Design review of an antibody Fv against CDGSH iron sulfur domain 3

The target was mammalian CDGSH iron sulfur domain 3, a mitochondrial iron-sulfur protein.

Target sequence: MPKDSLWKTSSREITGGRGGPECRLKQKPLIAQKTPIKVELKGGKRYKWCVCGRSKNQPFCDGSHLFQGTGLFPLWFKVKENRTVSLCTCKATQKPPYCDGTHKSQKIQCAQVGSPL

Starting Fv: VH: DVQLQESGPSLVKPSQTLSLTCSVTGDSISFGYWSWIRKFPGNRLEYMGFVMHGDITEYNPSLKSRISITRDTSKNQYYLDLNSVTTEDTATYYCANTDKGYWGQGTLVTVSA VL: DIVLTQSPATLSVTPGNSVSLSCRASQSISNELHWYQQKSHESPRLLIKYVSYRASGIPSRFSGSGSGTDFTLSINSVETEDFGMYFCQQDQTDNLTFGGGTKLEIK

Backbone model:
């Protein structure tokens, strides 16, 4: 019940607030978490960053964009060599998929997890 | 309002190098992958390769020996060099980010003596 | 190399009728199959990503289905603006490939 009453219902009712004639536009990403996740990446390997904020395997895609029909698709990416990076979970970064500190903003910190950007 | 624009010669002689520029506005090429794709007469599309963050490249194996894709993030541009062209390289060349669905208008390049 | 085979090569249809376009992969590509439309003298336009998810601004008469190796693009009640080339594209691997295309033309 609690998780269903927050962002799950929001997901279905995110009509884009713009008042367009049927939400033919992409849905907005949800804030999945308020802090980035550090991950160890292998060089040369493809990864898929969750754009929509609905993945249960943050920061990576788990197929939820397919089940939710959001019009948002994962962002795949690579690194050249093995390295540890911080990946965005608030979904508001200006340098996707990497954390740029946007999660520290008052807009994100005061928002509820699971709310649309 | 992302735009990709190809520029370069429309005519190249056999054995020369075809060099094209893609200029990108409205998004940064620093992240994601940025591709070159060509369409031959007869409507066949061929993926040529991409460049991405860290200057990581992957090329179509059929072109690997003569293709180079590079970028200049300070100009927000990326480039195609295709060496040793033949008349079979006559095509419309597109720059594209297929992950995001961005495509340039395409530029026809004819290889002819 | 993953080969995508599209059929038919040409499909003639009267506006208002429905059509289905086939794309077969030479090996499983899971759900990594995407559809493009290209009209004469235009750039390719993304229609559908991940088999069945319409890109922004694409009319609901376009739909996709399939998985693994067999995929279908359906156009319900074809409109005159729908005539042109349709390509499937896979990105299961870094060597992306396109199908040979289906030409949709007026009957």
């Amino acid at each position: 019940m609690p998780k269903d009453s927050l962002w799950k219902t929001s997901s279905r009712e995110i009509t884009g607030g713009r008042g367009g004639p049927e939400c033919r536009l992409k849905q907005k990403p949800l804030i999945a978490q308020k802090t980035p996740i550090k991950v160890e990446l292998k060089g040369g390997k493809r990864y898929k960053w969750c754009v929509c904020g609905r993945s249960k395997n943050q920061p990576f895609c788990d197929g939820s964009h397919l089940f939710q029909g959001t019009g948002l698709f994962p962002l795949w990416f690579k690194v050249k060599e093995n390295r540890t990076v911080s990946l965005c979970t608030c979904k508001a970064t200006q340098k996707p998929p990497y954390c740029d500190g946007t999660h520290k903003s008052q807009k994100i910190q005061c928002a509820q997890v699971g709310s649309p950007l | 309002d992302v735009q990709l624009q190809e520029s370069g010669p429309s005519l190249v002689k056999p054995s020369q190098t075809l060099s094209l520029t893609c200029s990108v506005t409205g998004d940064s090429i620093s992240f994601g992958y940025w591709s070159w794709i060509r369409k031959f007469p007869g409507n066949r599309l061929e993926y040529m390769g991409f460049v991405m963050h860290g200057d990581i490249t992957e090329y179509n194996p059929s072109l690997k020996s003569r293709i180079s894709i590079t970028r200049d993030t300070s100009k927000n541009q990326y480039y195609l060099d295709l060496n040793s062209v033949t008349t079979e390289d006559t095509a419309t060349y597109y720059c594209a980010n297929t992950d995001k669905g961005y495509w340039g208008q395409g530029t026809l390049v004819t290889v002819s003596a | 190399d993953i080969v995508l085979t599209q059929s038919p090569a040409t499909l003639s249809v009267t506006p208002g009728n429905s059509v289905s376009l086939s794309c077969r992969a030479s090996q499983s590509i899971s759900n990594e199959l995407h559809w493009y439309q290209q009209k004469s003298h235009e750039s390719p336009r993304l229609l559908i990503k991940y088999v069945s998810y319409r890109a922004s601004g694409i009319p609901s008469r376009f739909s996709g289905s399939g998985s693994g190796t067999d995929f279908t693009l359906s156009i319900n009640s074809v409109e005159t603006e729908d005539f042109g080339m349709y390509f499937c594209q896979q990105d299961q691997t870094d060597n992306l490939t396109f199908g040979g295309g289906t030409k949709l033309e007026i009957k």

The starting site combined a hydrophobic patch on the target (Leu66, Phe73, Pro74 and Trp76) with basic residues including Arg46, Lys48, Lys78 and Lys80. Antibody residues are labelled heavy or light, and all others belong to the target. Numbering is sequential along each chain. Every verdict on binding came from assessing predicted structures, so neither structures nor outcomes were measured. Each round modified the template, meaning the best design so far.

1. Changing heavy Met52 to Gln and light Glu32 to Tyr reduced predicted binding. Heavy Met52 had rested against target Trp76, Phe77 and Lys78, while light Glu32 had formed a salt bridge with Lys48. The variant could not be placed reliably, so its contacts were unknown. Tyrosine cannot replace that charge pair, a plausible cost, but the changes were not separated. The starting design remained the template.

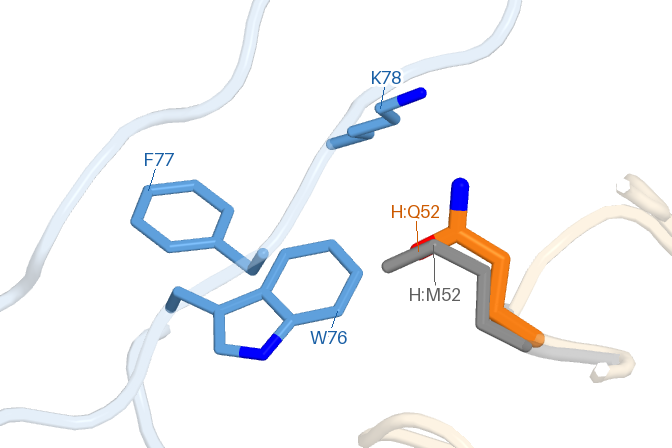
Heavy Met52 to Gln, laid onto the earlier pose, with the old side chain gray, the new one orange, and target Trp76, Phe77 and Lys78 blue. In every panel, a dashed line is a polar contact in that particular model; the description keeps to bonds found in a majority of the models.

2. Heavy Gly54 to Asp raised predicted binding over the template. The glycine, in CDR-H2, had only grazed target Lys80. The aspartate formed a salt bridge with Arg83, and its backbone hydrogen-bonded to Lys80. The pose shifted, and heavy His53 gained a hydrogen bond to the Lys78 backbone and packing against Tyr98. An acid probably suited this basic edge of the site. The change was kept.

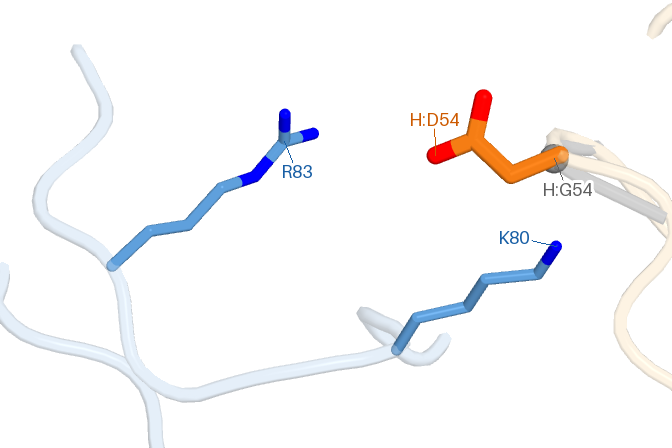
Heavy Gly54 to Asp beside target Lys80 and Arg83, with the old binder laid onto the new pose.

3. With heavy Asp54 to Gly, light Tyr50 to Trp and light Ser56 to Leu in place, the target was predicted to be engaged far worse. No dependable pose emerged. The reversion removed the acid paired with Arg83, and leucine could not supply the side-chain hydrogen bond that light Ser56 had made to Glu13. Tryptophan may also have been too bulky where light Tyr50 had met Phe73 and Pro74. All three were dropped.

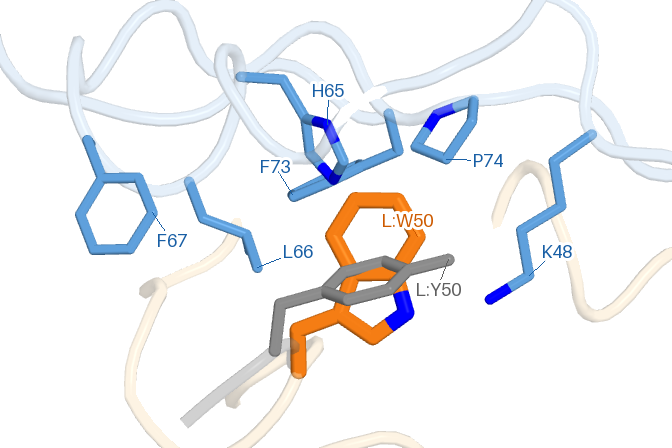
Light Tyr50 to Trp among target Leu66, Phe73 and Pro74.

4. Heavy Asp27 to Ser and light Ser56 to Tyr left predicted binding basically as it was. Heavy position 27 lost a marginal contact with Ser5. Light position 56 exchanged its hydrogen bond and packing with Glu13 for packing against Arg24, Leu25 and Lys26 in a shifted pose, perhaps an even trade. The template stood.

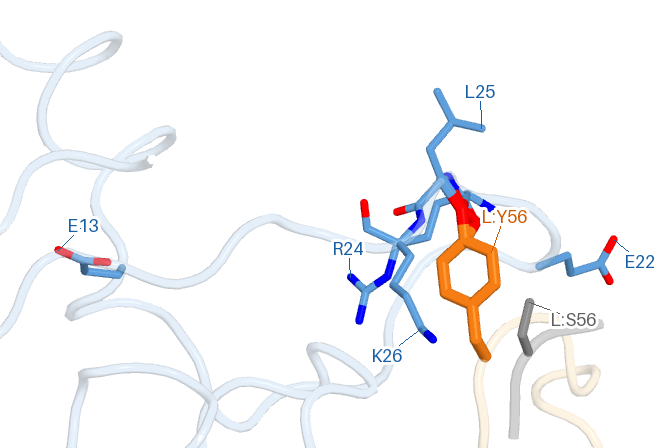
Light Ser56 to Tyr with target Glu13, Arg24, Leu25 and Lys26.

5. Heavy Asp27 to Trp, light Asp91 to Tyr and light Asp94 to Tyr sent predicted binding far below the template's. In CDR-L3, light Asp94 had formed salt bridges with both Arg46 and Lys78, and the backbone of light Asp91 had bonded to Arg46. Heavy Asp27 had been peripheral. The variant had no trustworthy pose, but replacing acids with bulky rings beside two positive charges was the likeliest problem. Nothing was kept.

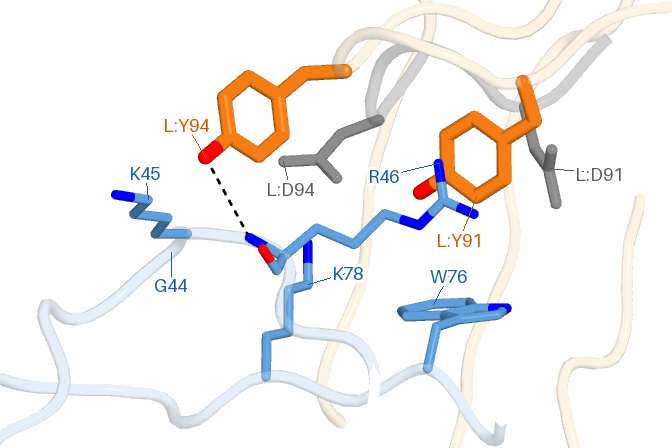
Light Asp94 to Tyr and Asp91 to Tyr near target Arg46, Trp76 and Lys78.

6. With heavy Ile56 to Leu, light Ala55 to Leu and light Gln92 to Lys, modelled engagement improved. Heavy Leu56 still lay against Lys78, Val79 and Lys80, light Lys92 kept its backbone bond to Arg46, and light Leu55 just reached Leu6. As the pose moved, light Arg54 gained a salt bridge with Glu22 but approached the like-charged Arg24, and light Tyr50 left Pro74. No single contact clearly explained the gain. All three changes entered the template.

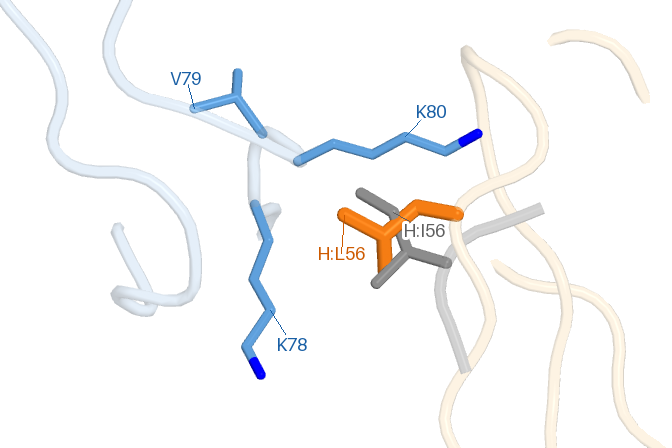
Heavy Ile56 to Leu beside target Lys78, Val79 and Lys80.

7. Heavy Gly26 to Ser and heavy Ser28 to Asp made essentially no difference to predicted binding. The glycine had brushed target Met1, and neither new side chain held a lasting contact, suggesting that this part of CDR-H1 lay outside the working interface. Light Tyr50 regained Pro74 and light Arg54 moved away from Arg24, without evident benefit. The template was unchanged.

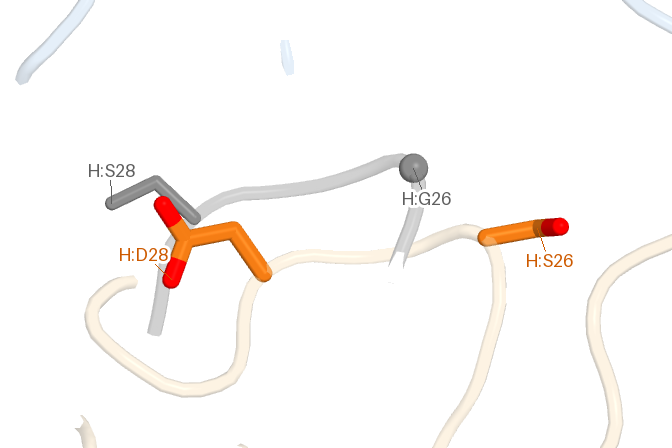
Heavy Gly26 to Ser and Ser28 to Asp, with no target residue near enough to draw.

8. Heavy Asp99 to Gln, light Asn31 to Thr and light Arg54 to Leu moved predicted binding up. In CDR-H3, heavy Gln99 bonded to the Pro74 backbone and packed against Leu75, which the aspartate had scarcely reached. Light Leu54 gave up the Glu22 salt bridge but packed against Arg24, plausibly relieving repulsion, and the backbones of light Leu55 and Ile58 bonded to that arginine. Light Tyr50 recovered Pro74, while light Thr31 remained marginal. All three were carried forward, with individual credit unresolved.

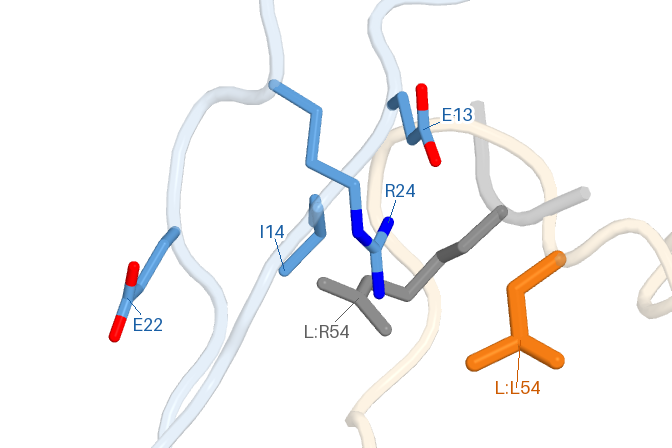
Light Arg54 to Leu near target Glu22 and Arg24.

9. With heavy Tyr33 to Asp and heavy Met52 to Asn, the target was predicted to be held better. Heavy position 33 surrendered most of its contact with Trp76, and heavy position 52 traded packing against Phe77 and Lys78 for a hydrogen bond to the Lys78 backbone. In the shifted pose, the side chains of heavy Asp54 and Gln99 bonded to the backbones of target Lys80 and Trp76 respectively, although heavy His53 lost its bond to Lys78. This row of bonds along the target's main chain may have outweighed the lost packing. Both changes were kept.

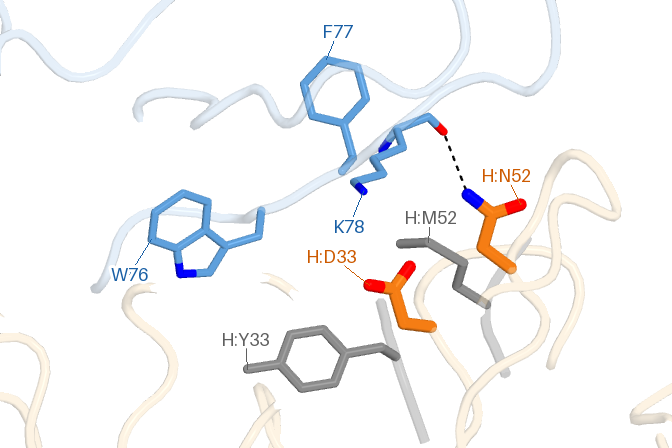
Heavy Met52 to Asn and Tyr33 to Asp with target Trp76, Phe77 and Lys78.

10. Heavy Asp27 to Tyr left expected binding about where it was. The aspartate had made only glancing contact with Lys8, and the tyrosine found no consistent partner, so the larger ring apparently added nothing to the interface. It was not adopted in this round.

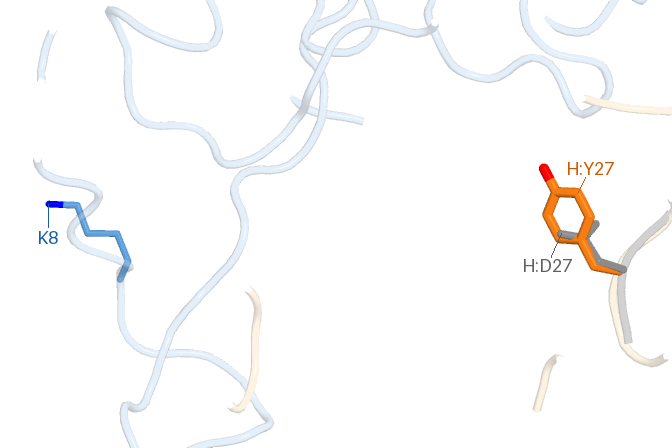
Heavy Asp27 to Tyr near target Lys8.

11. Heavy His53 to Phe, heavy Leu56 to Arg and light Tyr53 to Phe brought predicted binding sharply down. The pose became uncertain. The phenylalanines lacked the polar groups through which heavy His53 had bonded to Tyr98 and light Tyr53 to the Gly71 backbone. The arginine put a positive charge where leucine had lain against Lys78 and Lys80. Any of these could have hurt, and none was retained.

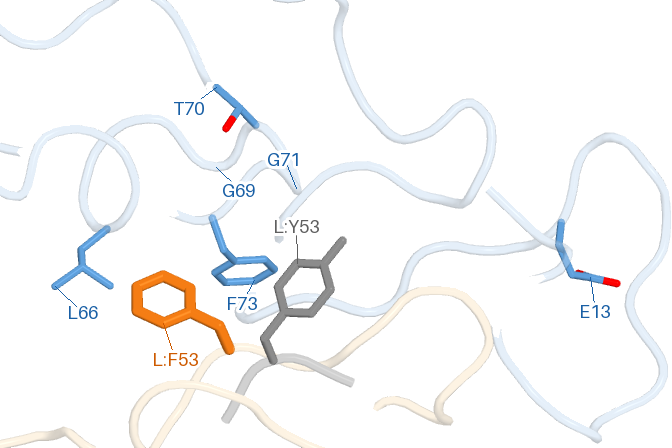
Light Tyr53 to Phe beside target Gly69, Thr70, Gly71 and Phe73.

12. With heavy Leu56 to Val, heavy Gly101 to Asn and light Leu55 to Met, predicted engagement roughly matched the template's. The valine kept Lys78 and Lys80 and added Val79, the methionine met Phe73 as leucine had, and heavy position 101 stayed clear of the target. Light Gly57 gained a main-chain bond with Glu22. The similar hydrophobic side chains seemed interchangeable, and the template stayed.

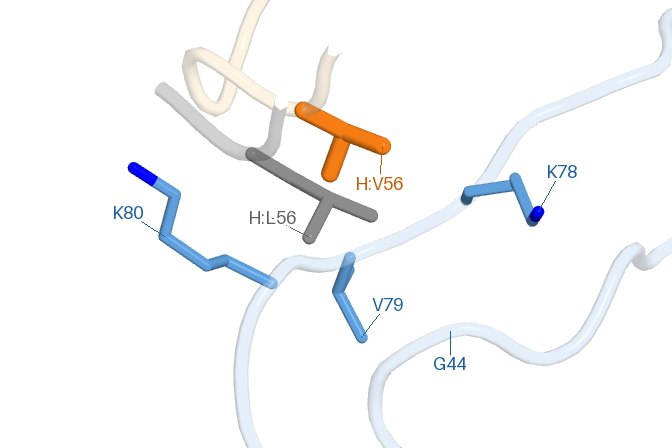
Heavy Leu56 to Val with target Lys78, Val79 and Lys80.

13. Heavy Asn52 to Asp, heavy Thr98 to Ile and heavy Gln99 to Asp greatly reduced predicted binding. Both aspartates lost the hydrogen bonds that the amides had made to the backbones of Lys78 and Trp76. An amide can donate a hydrogen to a backbone carbonyl and a carboxylate cannot, which may explain the loss. Heavy His53 also lost its bond to Tyr98, while heavy position 98 made no stable contact before or after. The set was discarded.

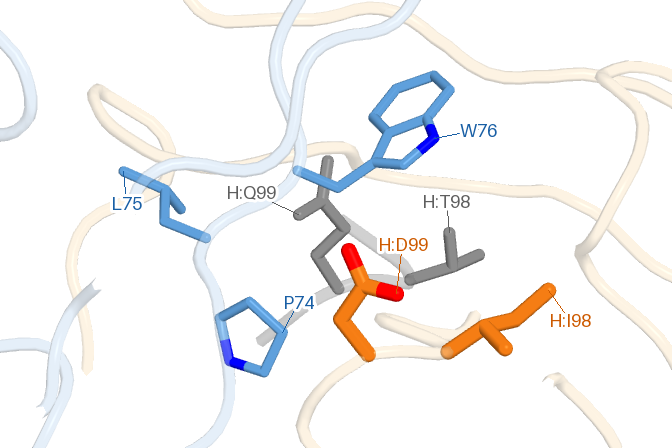
Heavy Gln99 to Asp and Thr98 to Ile near target Pro74, Leu75 and Trp76.

14. Heavy Asp27 to Tyr, heavy Thr98 to Ile and heavy Gly101 to Asn lifted predicted binding above the template's. None of these positions held a persistent target contact in either design, so direct contacts did not explain the result. The pose shifted and the backbone of light Leu54 gained a bond to Arg24, suggesting an indirect effect. The tyrosine alone had been neutral in round 10. All three joined the template.

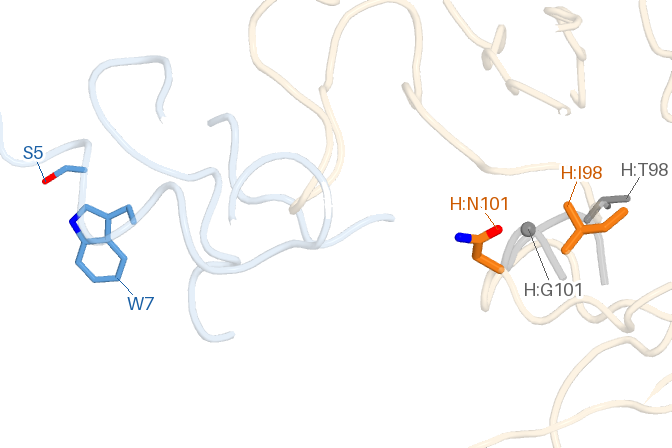
Heavy Gly101 to Asn and Thr98 to Ile with target Ser5 and Trp7.

15. With heavy His53 to Asn, heavy Asp54 to Gly and heavy Leu56 to Phe, modelled engagement was worse. The asparagine lost both the hydrogen bond and the packing with Tyr98. The glycine lost the Arg83 salt bridge, the bond to the Lys80 backbone and contact with Val79. The phenylalanine preserved packing against Lys78 and Lys80, making the other two changes the likelier causes. The template was retained.

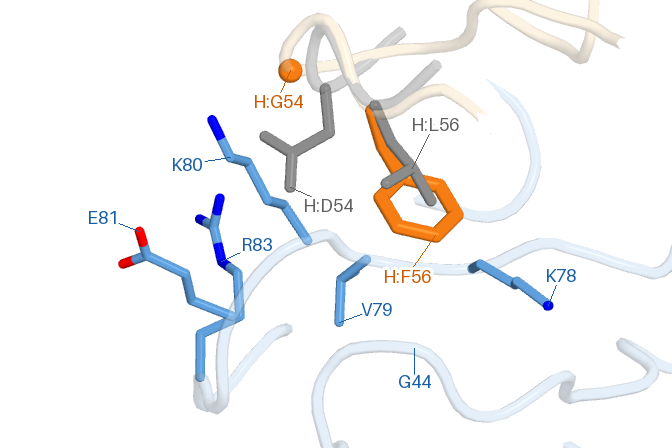
Heavy Leu56 to Phe and Asp54 to Gly beside target Lys78, Val79, Lys80 and Arg83.

16. Heavy Gln99 to Asp, on its own, reduced predicted binding. The glutamine had packed against Trp76 and bonded to its backbone, whereas the shorter acid hardly reached it. This isolated the value of the glutamine, probably a matter of length and hydrogen-bond donation, and it stayed in the template.

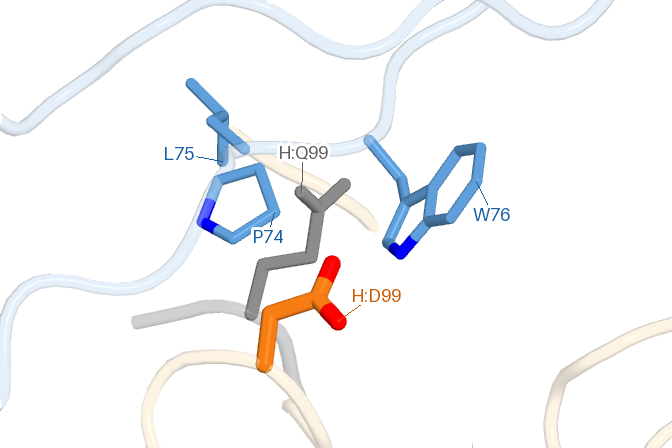
Heavy Gln99 to Asp with target Pro74, Leu75 and Trp76.

17. Heavy Asn52 to Lys and light Ser56 to Arg drove predicted binding far down. Light Arg56 gained a salt bridge with Glu13, and heavy Lys52 still bonded to the Lys78 backbone. However, the pose moved, heavy His53 lost its bond to Tyr98, and heavy Asp54 lost its Val79 packing and Arg83 salt bridge. A long, positive side chain may have displaced CDR-H2 from this basic surface. Neither change was kept.

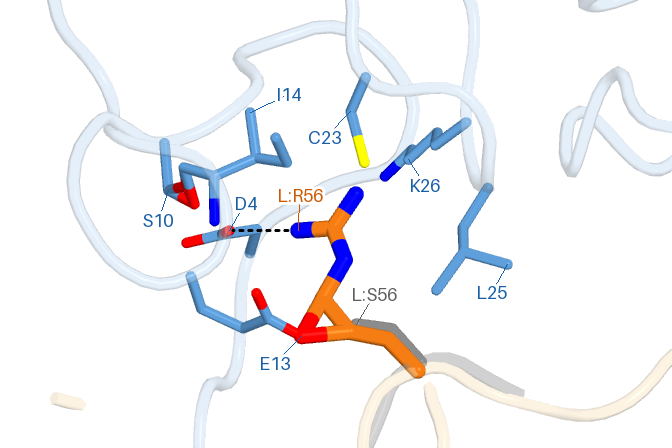
Light Ser56 to Arg near target Glu13, Leu25 and Lys26, with the old binder laid onto the new pose.

18. With heavy His53 to Leu, heavy Leu56 to Phe and light Asp91 to Asn, the target was predicted to be engaged less well. Heavy Leu53 still touched Tyr98 but could not hydrogen-bond to it. Heavy Phe56 added Val79, and light Asn91 added Trp76 while keeping its backbone bond to Arg46. Meanwhile, heavy Asp54 lost Val79 and its bond to the Lys80 backbone, and light Tyr50 lost Pro74. The new packing apparently did not compensate, and the template stood.

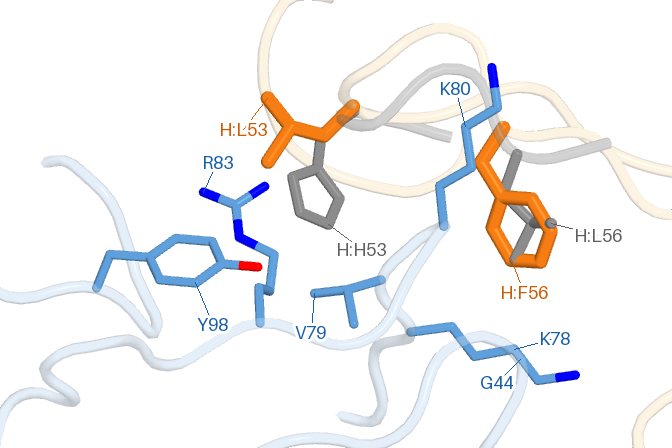
Heavy Leu56 to Phe and His53 to Leu with target Lys78, Val79, Lys80 and Tyr98.

The best design came from round 14, with a confidently modelled interface and far better predicted binding than the start. Its heavy chain had acquired Tyr27, Asp33, Asn52, Asp54, Leu56, Ile98, Gln99 and Asn101, and its light chain Thr31, Leu54, Leu55 and Lys92.

Final Fv: VH: DVQLQESGPSLVKPSQTLSLTCSVTGYSISFGDWSWIRKFPGNRLEYMGFVNHDDLTEYNPSLKSRISITRDTSKNQYYLDLNSVTTEDTATYYCANIQKNYWGQGTLVTVSA VL: DIVLTQSPATLSVTPGNSVSLSCRASQSISTELHWYQQKSHESPRLLIKYVSYLLSGIPSRFSGSGSGTDFTLSINSVETEDFGMYFCQQDKTDNLTFGGGTKLEIK

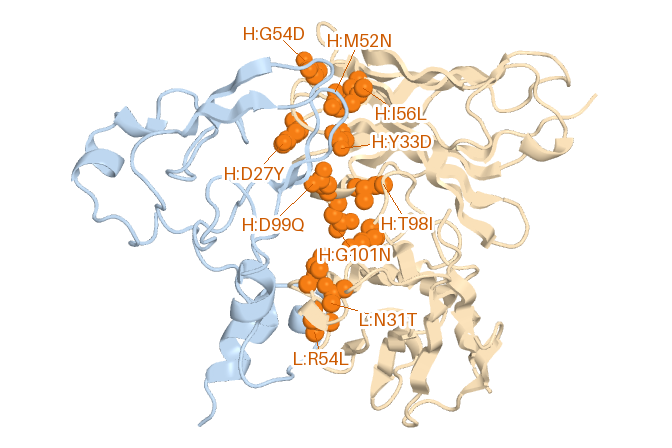
The final complex, with the target pale blue, the binder pale orange and side chains that differ from the start as orange spheres.

The predictions favored a binder that hydrogen-bonded to the target's backbone from Trp76 to Lys80, using amides at heavy 52 and 99 and an aspartate at heavy 54 that also paired with Arg83. Heavy Asp54 and Gln99 had the firmest support, since each was tested alone. Grouped changes suggested keeping a ring able to hydrogen-bond at heavy 53, facing Tyr98, and a medium-sized hydrophobic side chain at heavy 56.

On the light chain, the favored design placed acids at 32 and 94, the first against target Lys48 and the second against Arg46 and Lys78. Light Tyr50 and Tyr53 covered the patch around target Phe73, and an uncharged light 54 sat beside Arg24.

The predictions disfavored sets of changes that put positive charge at heavy 52 or 56, or tyrosines in place of the light-chain acids. Acids at heavy 52 or 99 also fared poorly despite the basic site. Negative charge appeared to suit positions that met a lysine or arginine's charged tip, while neutral amides suited those facing the backbone of target Trp76 and Lys78.